# Designing a nanobody against a Pseudomonas integrase DNA-binding domain-containing protein

Target, an integrase DNA-binding domain-containing protein from Pseudomonas (possibly a single domain of it): MPLSDMAIRHARPTDKTYTIGDFDGLSLMVPVNGKKRWLFRFYWAGQQVKMSFGCYPTVSLKQAREYHDEARKLLAQNINPCAHRKQ

Starting nanobody, numbered sequentially along the chain: ELQLVESGGGLVQAGGSLTVSCAASGFTGDTVLEGWSRQAPGKERELVAGIIGGRNPFYADTVKGRFTISRDNAKNTLYLQMNSLKPEDTAMYYCARQDPYDDELGRFRYYWGQGTQVTVSG

Here is the predicted structure of the unmutated complex.
């Protein structure tokens, strides 16, 4: 099942870092210190690339999904989202 | 093969109680998100209750105070205790879980059961 705001609000840190997936490479990392981070993993030129969309709750689930949609549209056009974001 | 098998559905009168179970067969790994969703005829599947990070339960507002989710780790079984049932709780109830399997690729495996029917009459 994908993420929901209801689920994220109840995610608490444990003694080890854990990550919960949404879809298509978007995930939320919950580290030991509790500072939740949005991660997007994708392939580029045969290598895995990982980019951050910022921290929850400053970046909401809705905003993270919007950034994810934008990044996936760039990938569909054969544009590296990491390189594009630096422009 | 890994399977989620729901059981315990049935016909119950309004105001009654019912417990549905989800037995996880063949699973040896941890889960990061598990829970129950339901689908009534003509409606979209909706999340009802879950456990995130292995220990933190959560509930939809429509069932809060009436439903309780719990896990028996020895039996590898997830439960949903449903009290004060209403006709609008009538649905097919599905259990699901999300397990990490490749941290390098950020990959997760998602599993759904086949569902158990809960019908609330009256």
């Amino acid at each position: 099942m994908p993420l929901s705001d209801m689920a994220i609000r109840h995610a608490r840190p444990t003694d080890k870092t854990y990550t919960i997936g949404d879809f298509d490479g978007l995930s939320l990392m919950v580290p030991v210190n509790g500072k939740k981070r949005w991660l997007f993993r994708f392939y580029w030129a045969g290598q895995q690339v990982k980019m951050s969309f910022g921290c929850y709750p400053t970046v909401s689930l809705k905003q993270a999904r919007e950034y994810h949609d934008e990044a996936r549209k760039l990938l569909a056009q054969n544009i590296n989202p990491c390189a594009h974001r630096k422009q | 093969e890994l399977q989620l098998v729901e059981s315990g559905g049935g016909l119950v009168q309004a105001g009654g109680s019912l417990t549905v179970s989800c037995a996880a067969s063949g699973f040896t790994g941890d889960t990061v998100l598990e829970g129950w969703s339901r689908q009534a005829p003509g409606k979209e599947r909706e999340l009802v209750a879950g456990i995130i990070g292995g220990r933190n339960p959560f509930y939809a507002d429509t069932v809060k105070g009436r439903f309780t989710i719990s896990r028996d780790n020895a039996k590898n079984t997830l439960y949903l205790q449903m009290n004060s049932l209403k006709p609008e709780d009538t649905a097919m109830y599905y259990c699901a879980r999300q397990d990490p399997y490749d941290d390098e690729l950020g990959r997760f495996r998602y599993y759904w059961g086949q569902g158990t029917q809960v019908t609330v009459s009256g």

All structures and changes in binding described here came from computation, not measurement.

## CDR2 and the stem of CDR3

The first step made the swap G53Y in the binder's CDR2, and the design ranked about the same. Gly53 had only grazed the target's Thr14 and Tyr18, whereas the tyrosine lay against Tyr18 and hydrogen-bonded to the backbone of target Thr19. Binder Leu33 and Asn56 lost contact with target Ile20 and Arg12, respectively, which may have offset the gain. The starting sequence remained the working design.

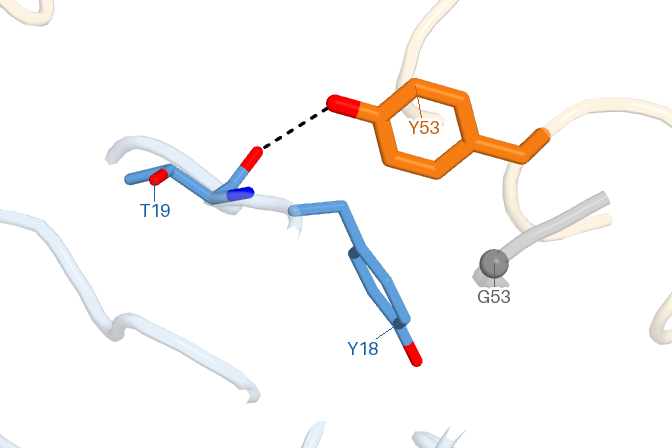
G53Y beside target Tyr18 and Thr19, with the old side chain in gray, the new one in orange and target residues in blue. Throughout, dashed lines are the polar contacts of just the one model drawn; some don't hold up in repeat predictions, and the text doesn't count them.

With Y110H, in CDR3, the nanobody was predicted to bind more tightly. Tyr110 had hydrogen-bonded to the backbone of target Asp22. Histidine kept that bond, added one to the backbone of target Met1, and nestled against Met1, Pro2 and Phe23. The smaller ring probably fitted more closely beside the target's N-terminus, where binder Arg97 also gained a backbone hydrogen bond to Met1. Y110H entered the working design.

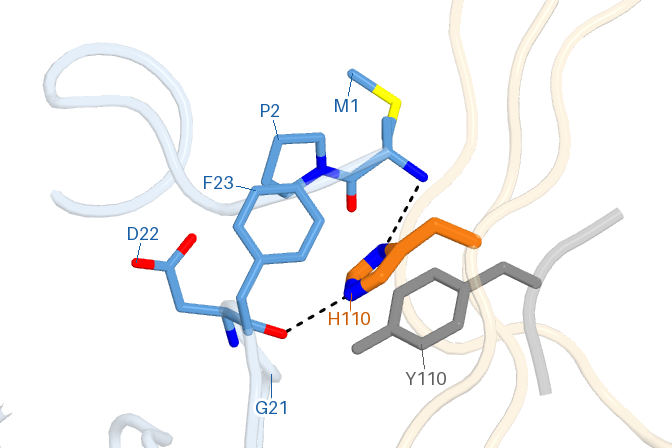
Y110H with target Met1, Pro2, Gly21, Asp22 and Phe23.

The next step paired N56E in CDR2 with Q98L in CDR3 and ranked far worse. Asn56 had merely brushed target Arg12, but Gln98 had hydrogen-bonded to the backbone of target Met1 and Gly21. A leucine side chain cannot make such bonds, which suggests a cause. However, the complex could not be modelled reliably, and neither swap was tested alone. Both were dropped.

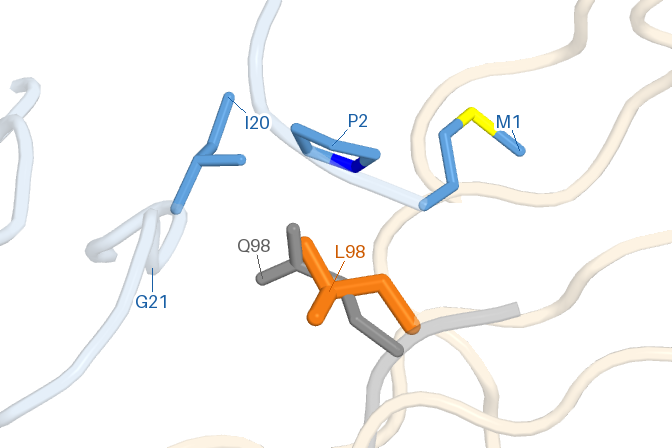
Q98L with target Met1, Pro2, Ile20 and Gly21.

A96Q, at the start of CDR3, gave a design predicted to bind more weakly. Ala96 had rested against target Met1, while glutamine found no lasting contact and the nanobody shifted on the target. Binder Leu47 and Arg97 lost their hold on Met1 too. A longer, polar side chain seemed ill suited to the space beside this methionine, and alanine stayed.

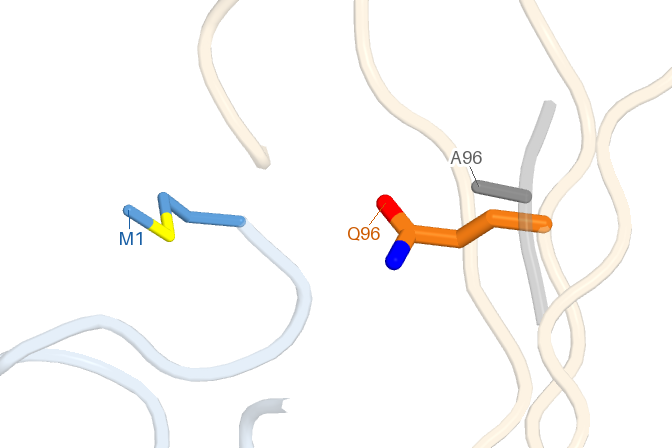
A96Q beside target Met1.

## Around the target's Tyr18 to Gly21 strand

F108L, in CDR3, ranked far worse and was rejected. Phe108 had lain across target Thr19, Ile20 and Gly21, and leucine no longer reached Thr19. Other CDR3 contacts also disappeared: Arg97 with target Met1, Leu105 with target Gln48, and His110 with target Pro2. Glycine leaves a strand's backbone exposed, and a flat ring may have covered that surface and supported the loop better than a branched side chain.

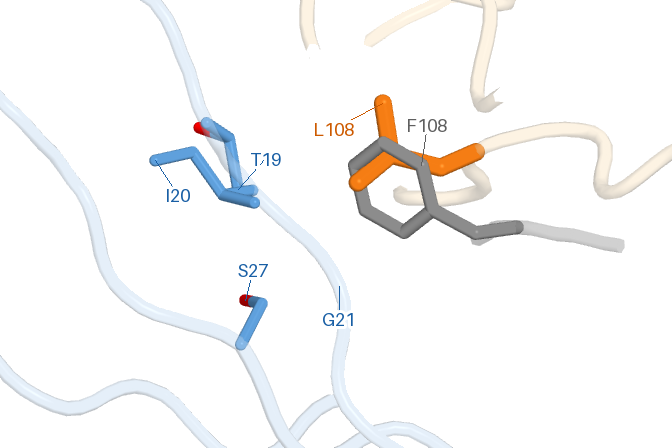
F108L with target Thr19, Ile20, Gly21 and Ser27.

When Q98D and F108Y were made together, the design ranked worse. The shorter Asp98 kept the hydrogen bond to the backbone of target Met1 but lost the one to Gly21. Tyr108 hydrogen-bonded to target Thr19 and stayed against Gly21, while giving up its packing with Thr19 and Ile20. Either swap could have been responsible, and neither was kept.

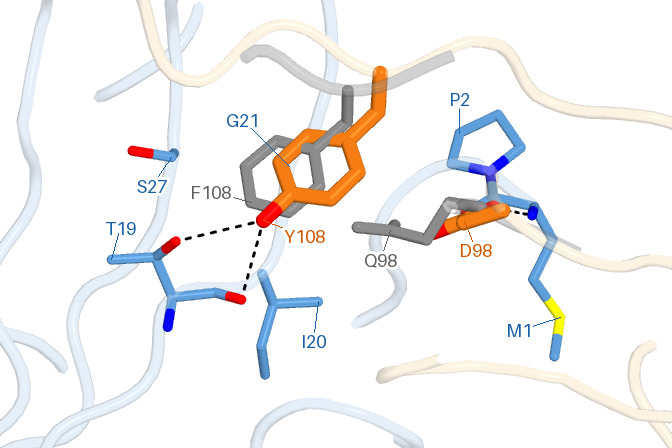
Q98D and F108Y with target Met1, Thr19, Ile20 and Gly21.

The CDR1 swap V32I left predicted binding essentially unchanged. Valine and isoleucine both leaned on target Ile20, so the extra carbon apparently added little to an existing hydrophobic contact. New contacts from binder Leu105 to target Phe42, and from binder Arg107 to target Asp24 and Gly25, brought no clear benefit. The working design kept Val32.

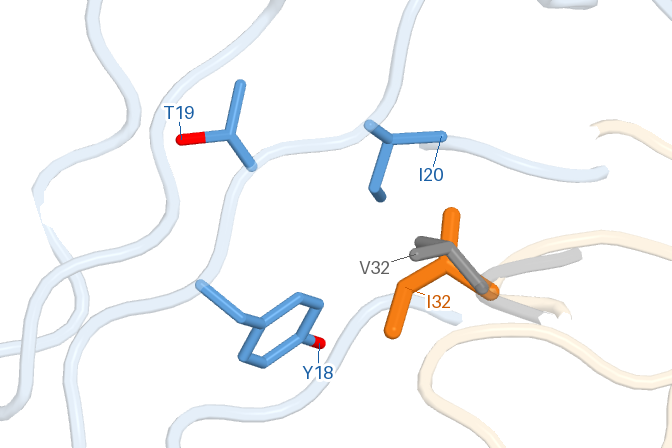
V32I beside target Tyr18, Thr19 and Ile20.

## The target's Met6 to His10 helix and the adjoining loop

F58T in CDR2, combined with G106D in CDR3, was predicted to bind far more weakly. Phe58 had covered Met6, Ala7 and His10 on the target's helix, whereas threonine reached only His10, with which it formed a hydrogen bond. Gly106 had scarcely met the target, and aspartate there formed a salt bridge with target Arg41. Losing the aromatic cover plausibly outweighed the polar gains, although the step did not separate the swaps. Both were discarded.

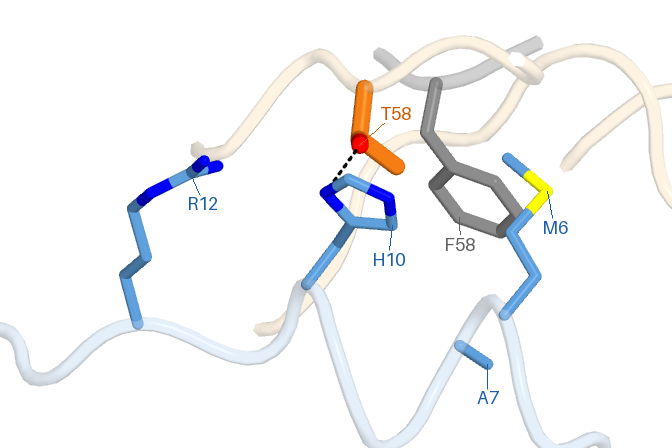
F58T with target Met6, Ala7, His10 and Arg12.

N56I in CDR2, combined with D99Q in CDR3, ranked better. Where Asn56 had only skimmed target Arg12, isoleucine settled against it, perhaps using the nonpolar stretch of the arginine side chain. Neighbouring binder Arg55 gained a salt bridge with target Asp15. Position 99 had no stable target contact before or after, but removing its charge could have mattered indirectly, so the credit belonged to the pair. Both swaps joined the working design.

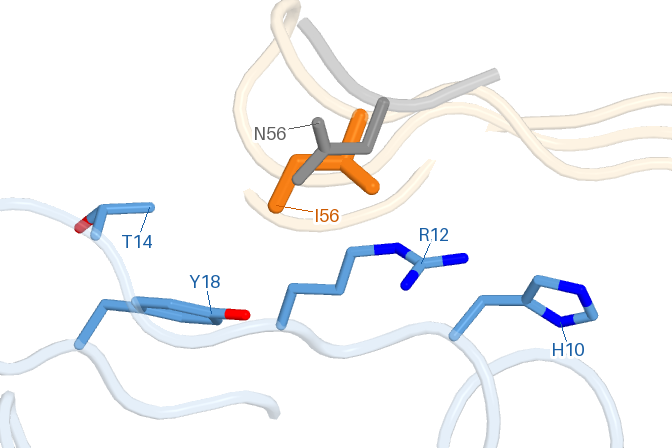
N56I with target His10, Arg12, Thr14 and Tyr18.

## The target's N-terminus and its surroundings

H110I ranked about level with the working design. Isoleucine gave up histidine's hydrogen bonds to the backbone of target Met1 and Asp22, along with the Phe23 contact, but still pressed against Met1 and Pro2. This suggested that packing at the N-terminus mattered more here than hydrogen bonding, though new contacts from binder Tyr101 and Asp103 may have compensated. His110 stayed.

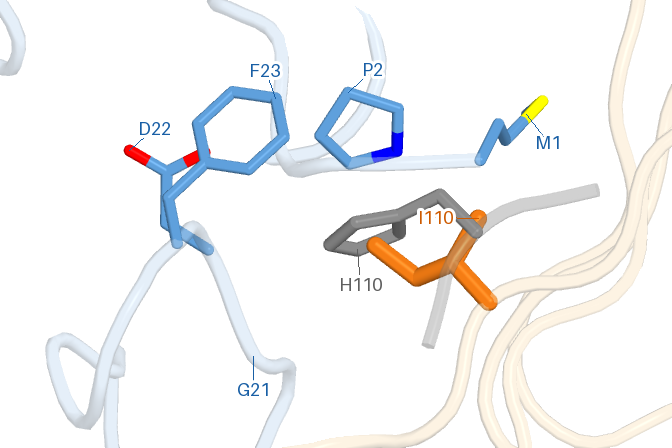
H110I with target Met1, Pro2, Asp22 and Phe23.

With A96M and R97I, the nanobody was predicted to bind far more weakly. Met96 still touched target Met1, as alanine had, but Ile97 lacked the backbone hydrogen bond that Arg97 had made to it. In CDR1, Leu33 also came away from target Met1, Ala7 and Ile20. Added bulk or branching at the base of CDR3 may have displaced that neighbouring loop. The pair was not carried forward.

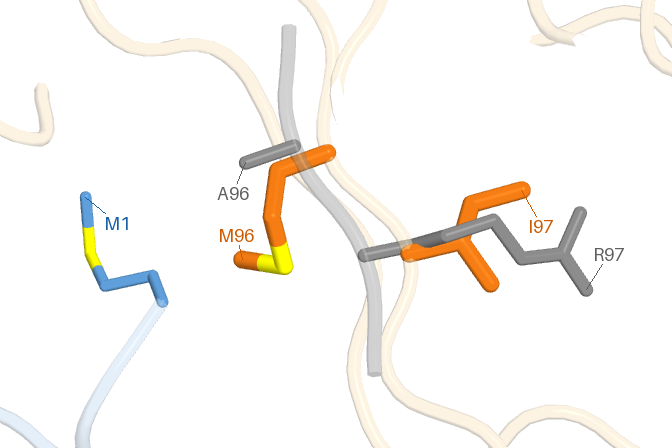
A96M and R97I beside target Met1.

Q98Y ranked far worse, and glutamine was retained. No dependable model of the complex emerged, so there were no new contacts to compare with Gln98's hydrogen bonds to target Met1 and Gly21. This single swap did show that position 98 was sensitive in itself. Together with the leucine and aspartate variants, it suggested that glutamine's length and amide suited a bridge between those stretches of target backbone.

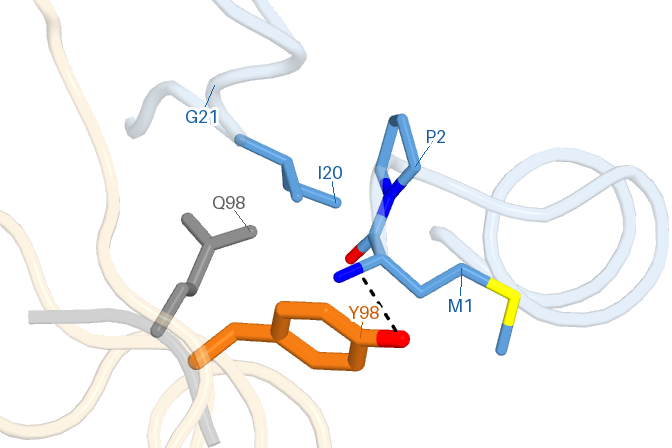
Q98Y with target Met1, Pro2, Ile20 and Gly21.

A step joining G35W in CDR1 with R107S in CDR3 ranked far worse. Like glycine, Trp35 hardly reached target Met1. Arg107 had lain along target Asp24 and Gly25 and hydrogen-bonded to the Asp24 backbone, while serine only grazed Gly25. Binder Leu33 again lost target Met1, Ala7 and Ile20. Crowding by tryptophan, the shorter reach of serine, or both could explain the result, and neither swap was kept.

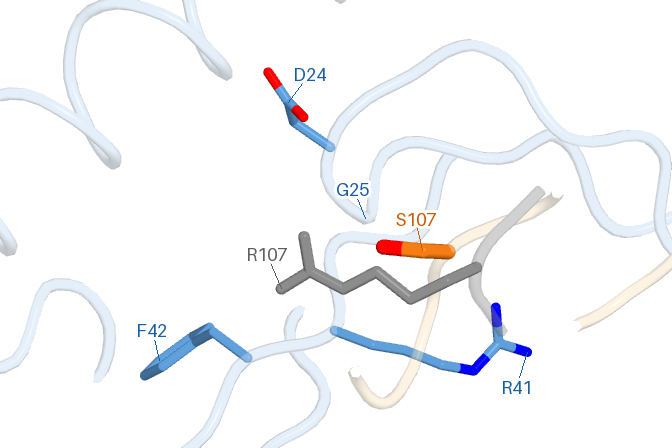
R107S with target Asp24, Gly25, Arg41 and Phe42.

H110W was predicted to bind about as tightly as the working design, which kept histidine. Tryptophan made none of histidine's hydrogen bonds but covered target Met1, Pro2, Asp22 and Phe23. Since so large a ring was tolerated, size alone could not explain histidine's earlier advantage. What histidine, isoleucine and tryptophan shared, and the original tyrosine lacked, was packing against target Met1 and Pro2.

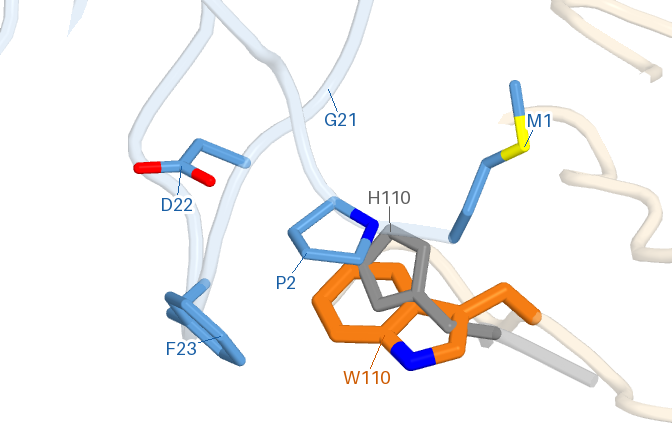
H110W with target Met1, Pro2, Asp22 and Phe23.

## Along CDR3 and the edge of CDR2

L105R made no appreciable difference to the ranking. Leu105 had touched target Phe42, Tyr43 and Gln48, and arginine kept only Tyr43. Losing those contacts and adding a charge cost little, which implied that this part of the loop contributed modestly. Leucine remained in place.

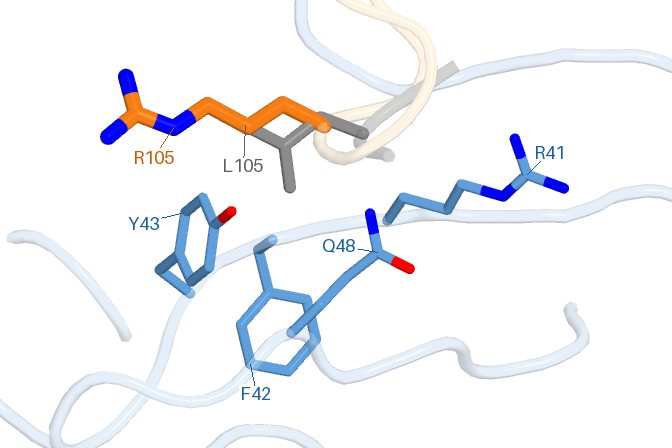
L105R with target Arg41, Phe42, Tyr43 and Gln48.

Next door, E104D ranked about the same and was not adopted. Both residues hydrogen-bonded to target Gln48 through their own backbone, and aspartate also rested against it. With the charge and the backbone bond preserved, shortening the side chain presumably changed little.

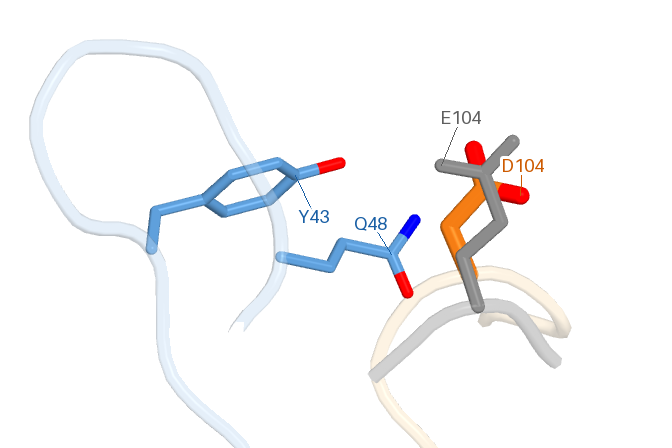
E104D beside target Tyr43 and Gln48.

After R97K, predicted binding was much as before. Lysine made the same backbone-to-backbone hydrogen bond with target Met1 as arginine, an interaction that does not directly involve the side chain. Binder Phe108 lost touch with target Ile20 at no evident cost. The working design kept Arg97.

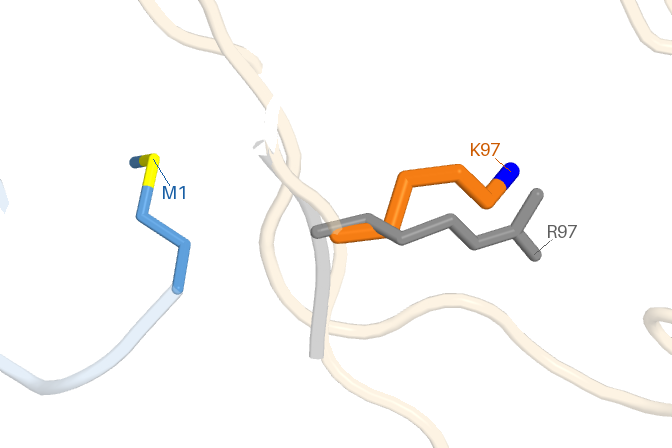
R97K beside target Met1.

With P57T, in CDR2, the nanobody was predicted to bind more tightly. Neither proline nor threonine made a lasting contact with the target, so the contacts did not explain the gain. One possibility was that releasing proline's backbone constraint helped the flanking Ile56 and Phe58 sit more comfortably. P57T was carried into the working design.

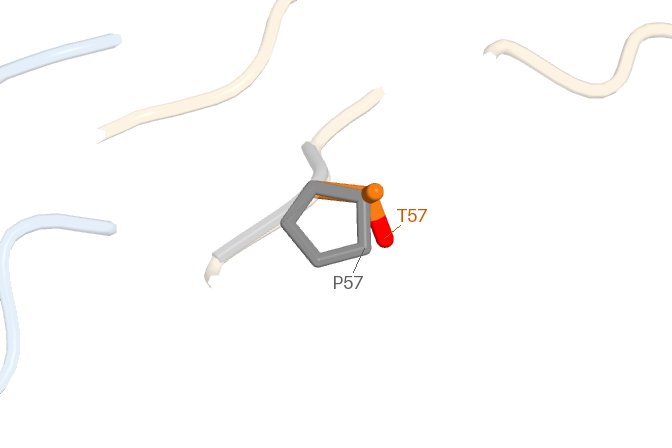
P57T, with no target residue near enough to be drawn.

R97T and R107K together ranked about the same. Thr97 preserved the backbone bond to target Met1, while Lys107 stayed against target Asp24 but lost arginine's contact with Gly25. Other CDR3 contacts were traded: Phe108 gained a backbone bond to target Asp24, for example, and Glu104 lost its bond to target Gln48. The changes appeared to balance, and the swaps were not kept.

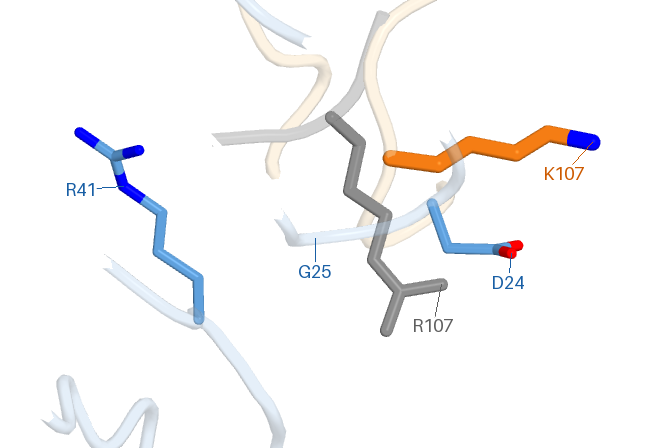
R107K with target Asp24, Gly25 and Arg41.

## The interface as a whole

The best design carried N56I, P57T, D99Q and Y110H. It ranked far better than the starting nanobody, and its interface was modelled with confidence.

Final nanobody: ELQLVESGGGLVQAGGSLTVSCAASGFTGDTVLEGWSRQAPGKERELVAGIIGGRITFYADTVKGRFTISRDNAKNTLYLQMNSLKPEDTAMYYCARQQPYDDELGRFRHYWGQGTQVTVSG

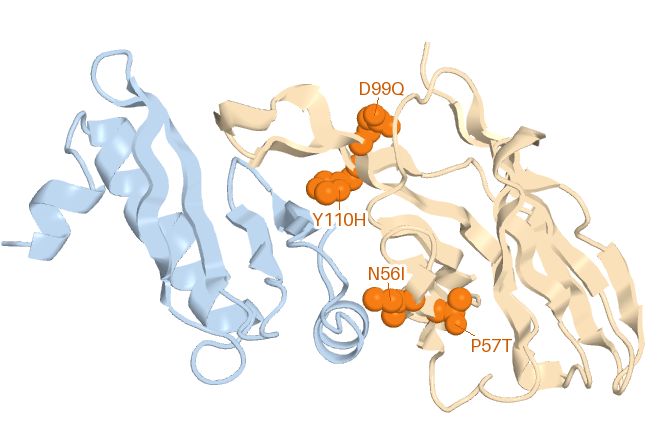
The final complex, with the target in pale blue, the binder in pale orange and the side chains that differ from the start as orange spheres.

The predictions favored a binder that enclosed the target's Met1, here with Leu33, Leu47, a small Ala96 and His110. At binder position 110 they favored packing against target Met1 and Pro2, which histidine, isoleucine and tryptophan supplied about equally well. They preferred glutamine at 98, bridging the backbone of target Met1 and Gly21, and phenylalanine at 108, lying over Gly21. Threonine did better than proline at 57. On the less certain evidence of paired swaps, they also favored an aromatic residue at 58 against the target's helix, and isoleucine at 56 beside target Arg12 together with a neutral glutamine at 99.

Binder positions 32, 53, 104 and 105 tolerated the swaps tried, as did 97 with lysine or threonine and 107 with lysine. The predictions argued against replacing Gln98, putting glutamine at 96, or giving up the ring at 108 and probably at 58. They also disfavored the pairs that placed bulky residues at 35 or 96, in which Leu33 came away from the target. New hydrogen bonds or salt bridges did not improve the designs that surrendered the packing of Phe58 or Phe108.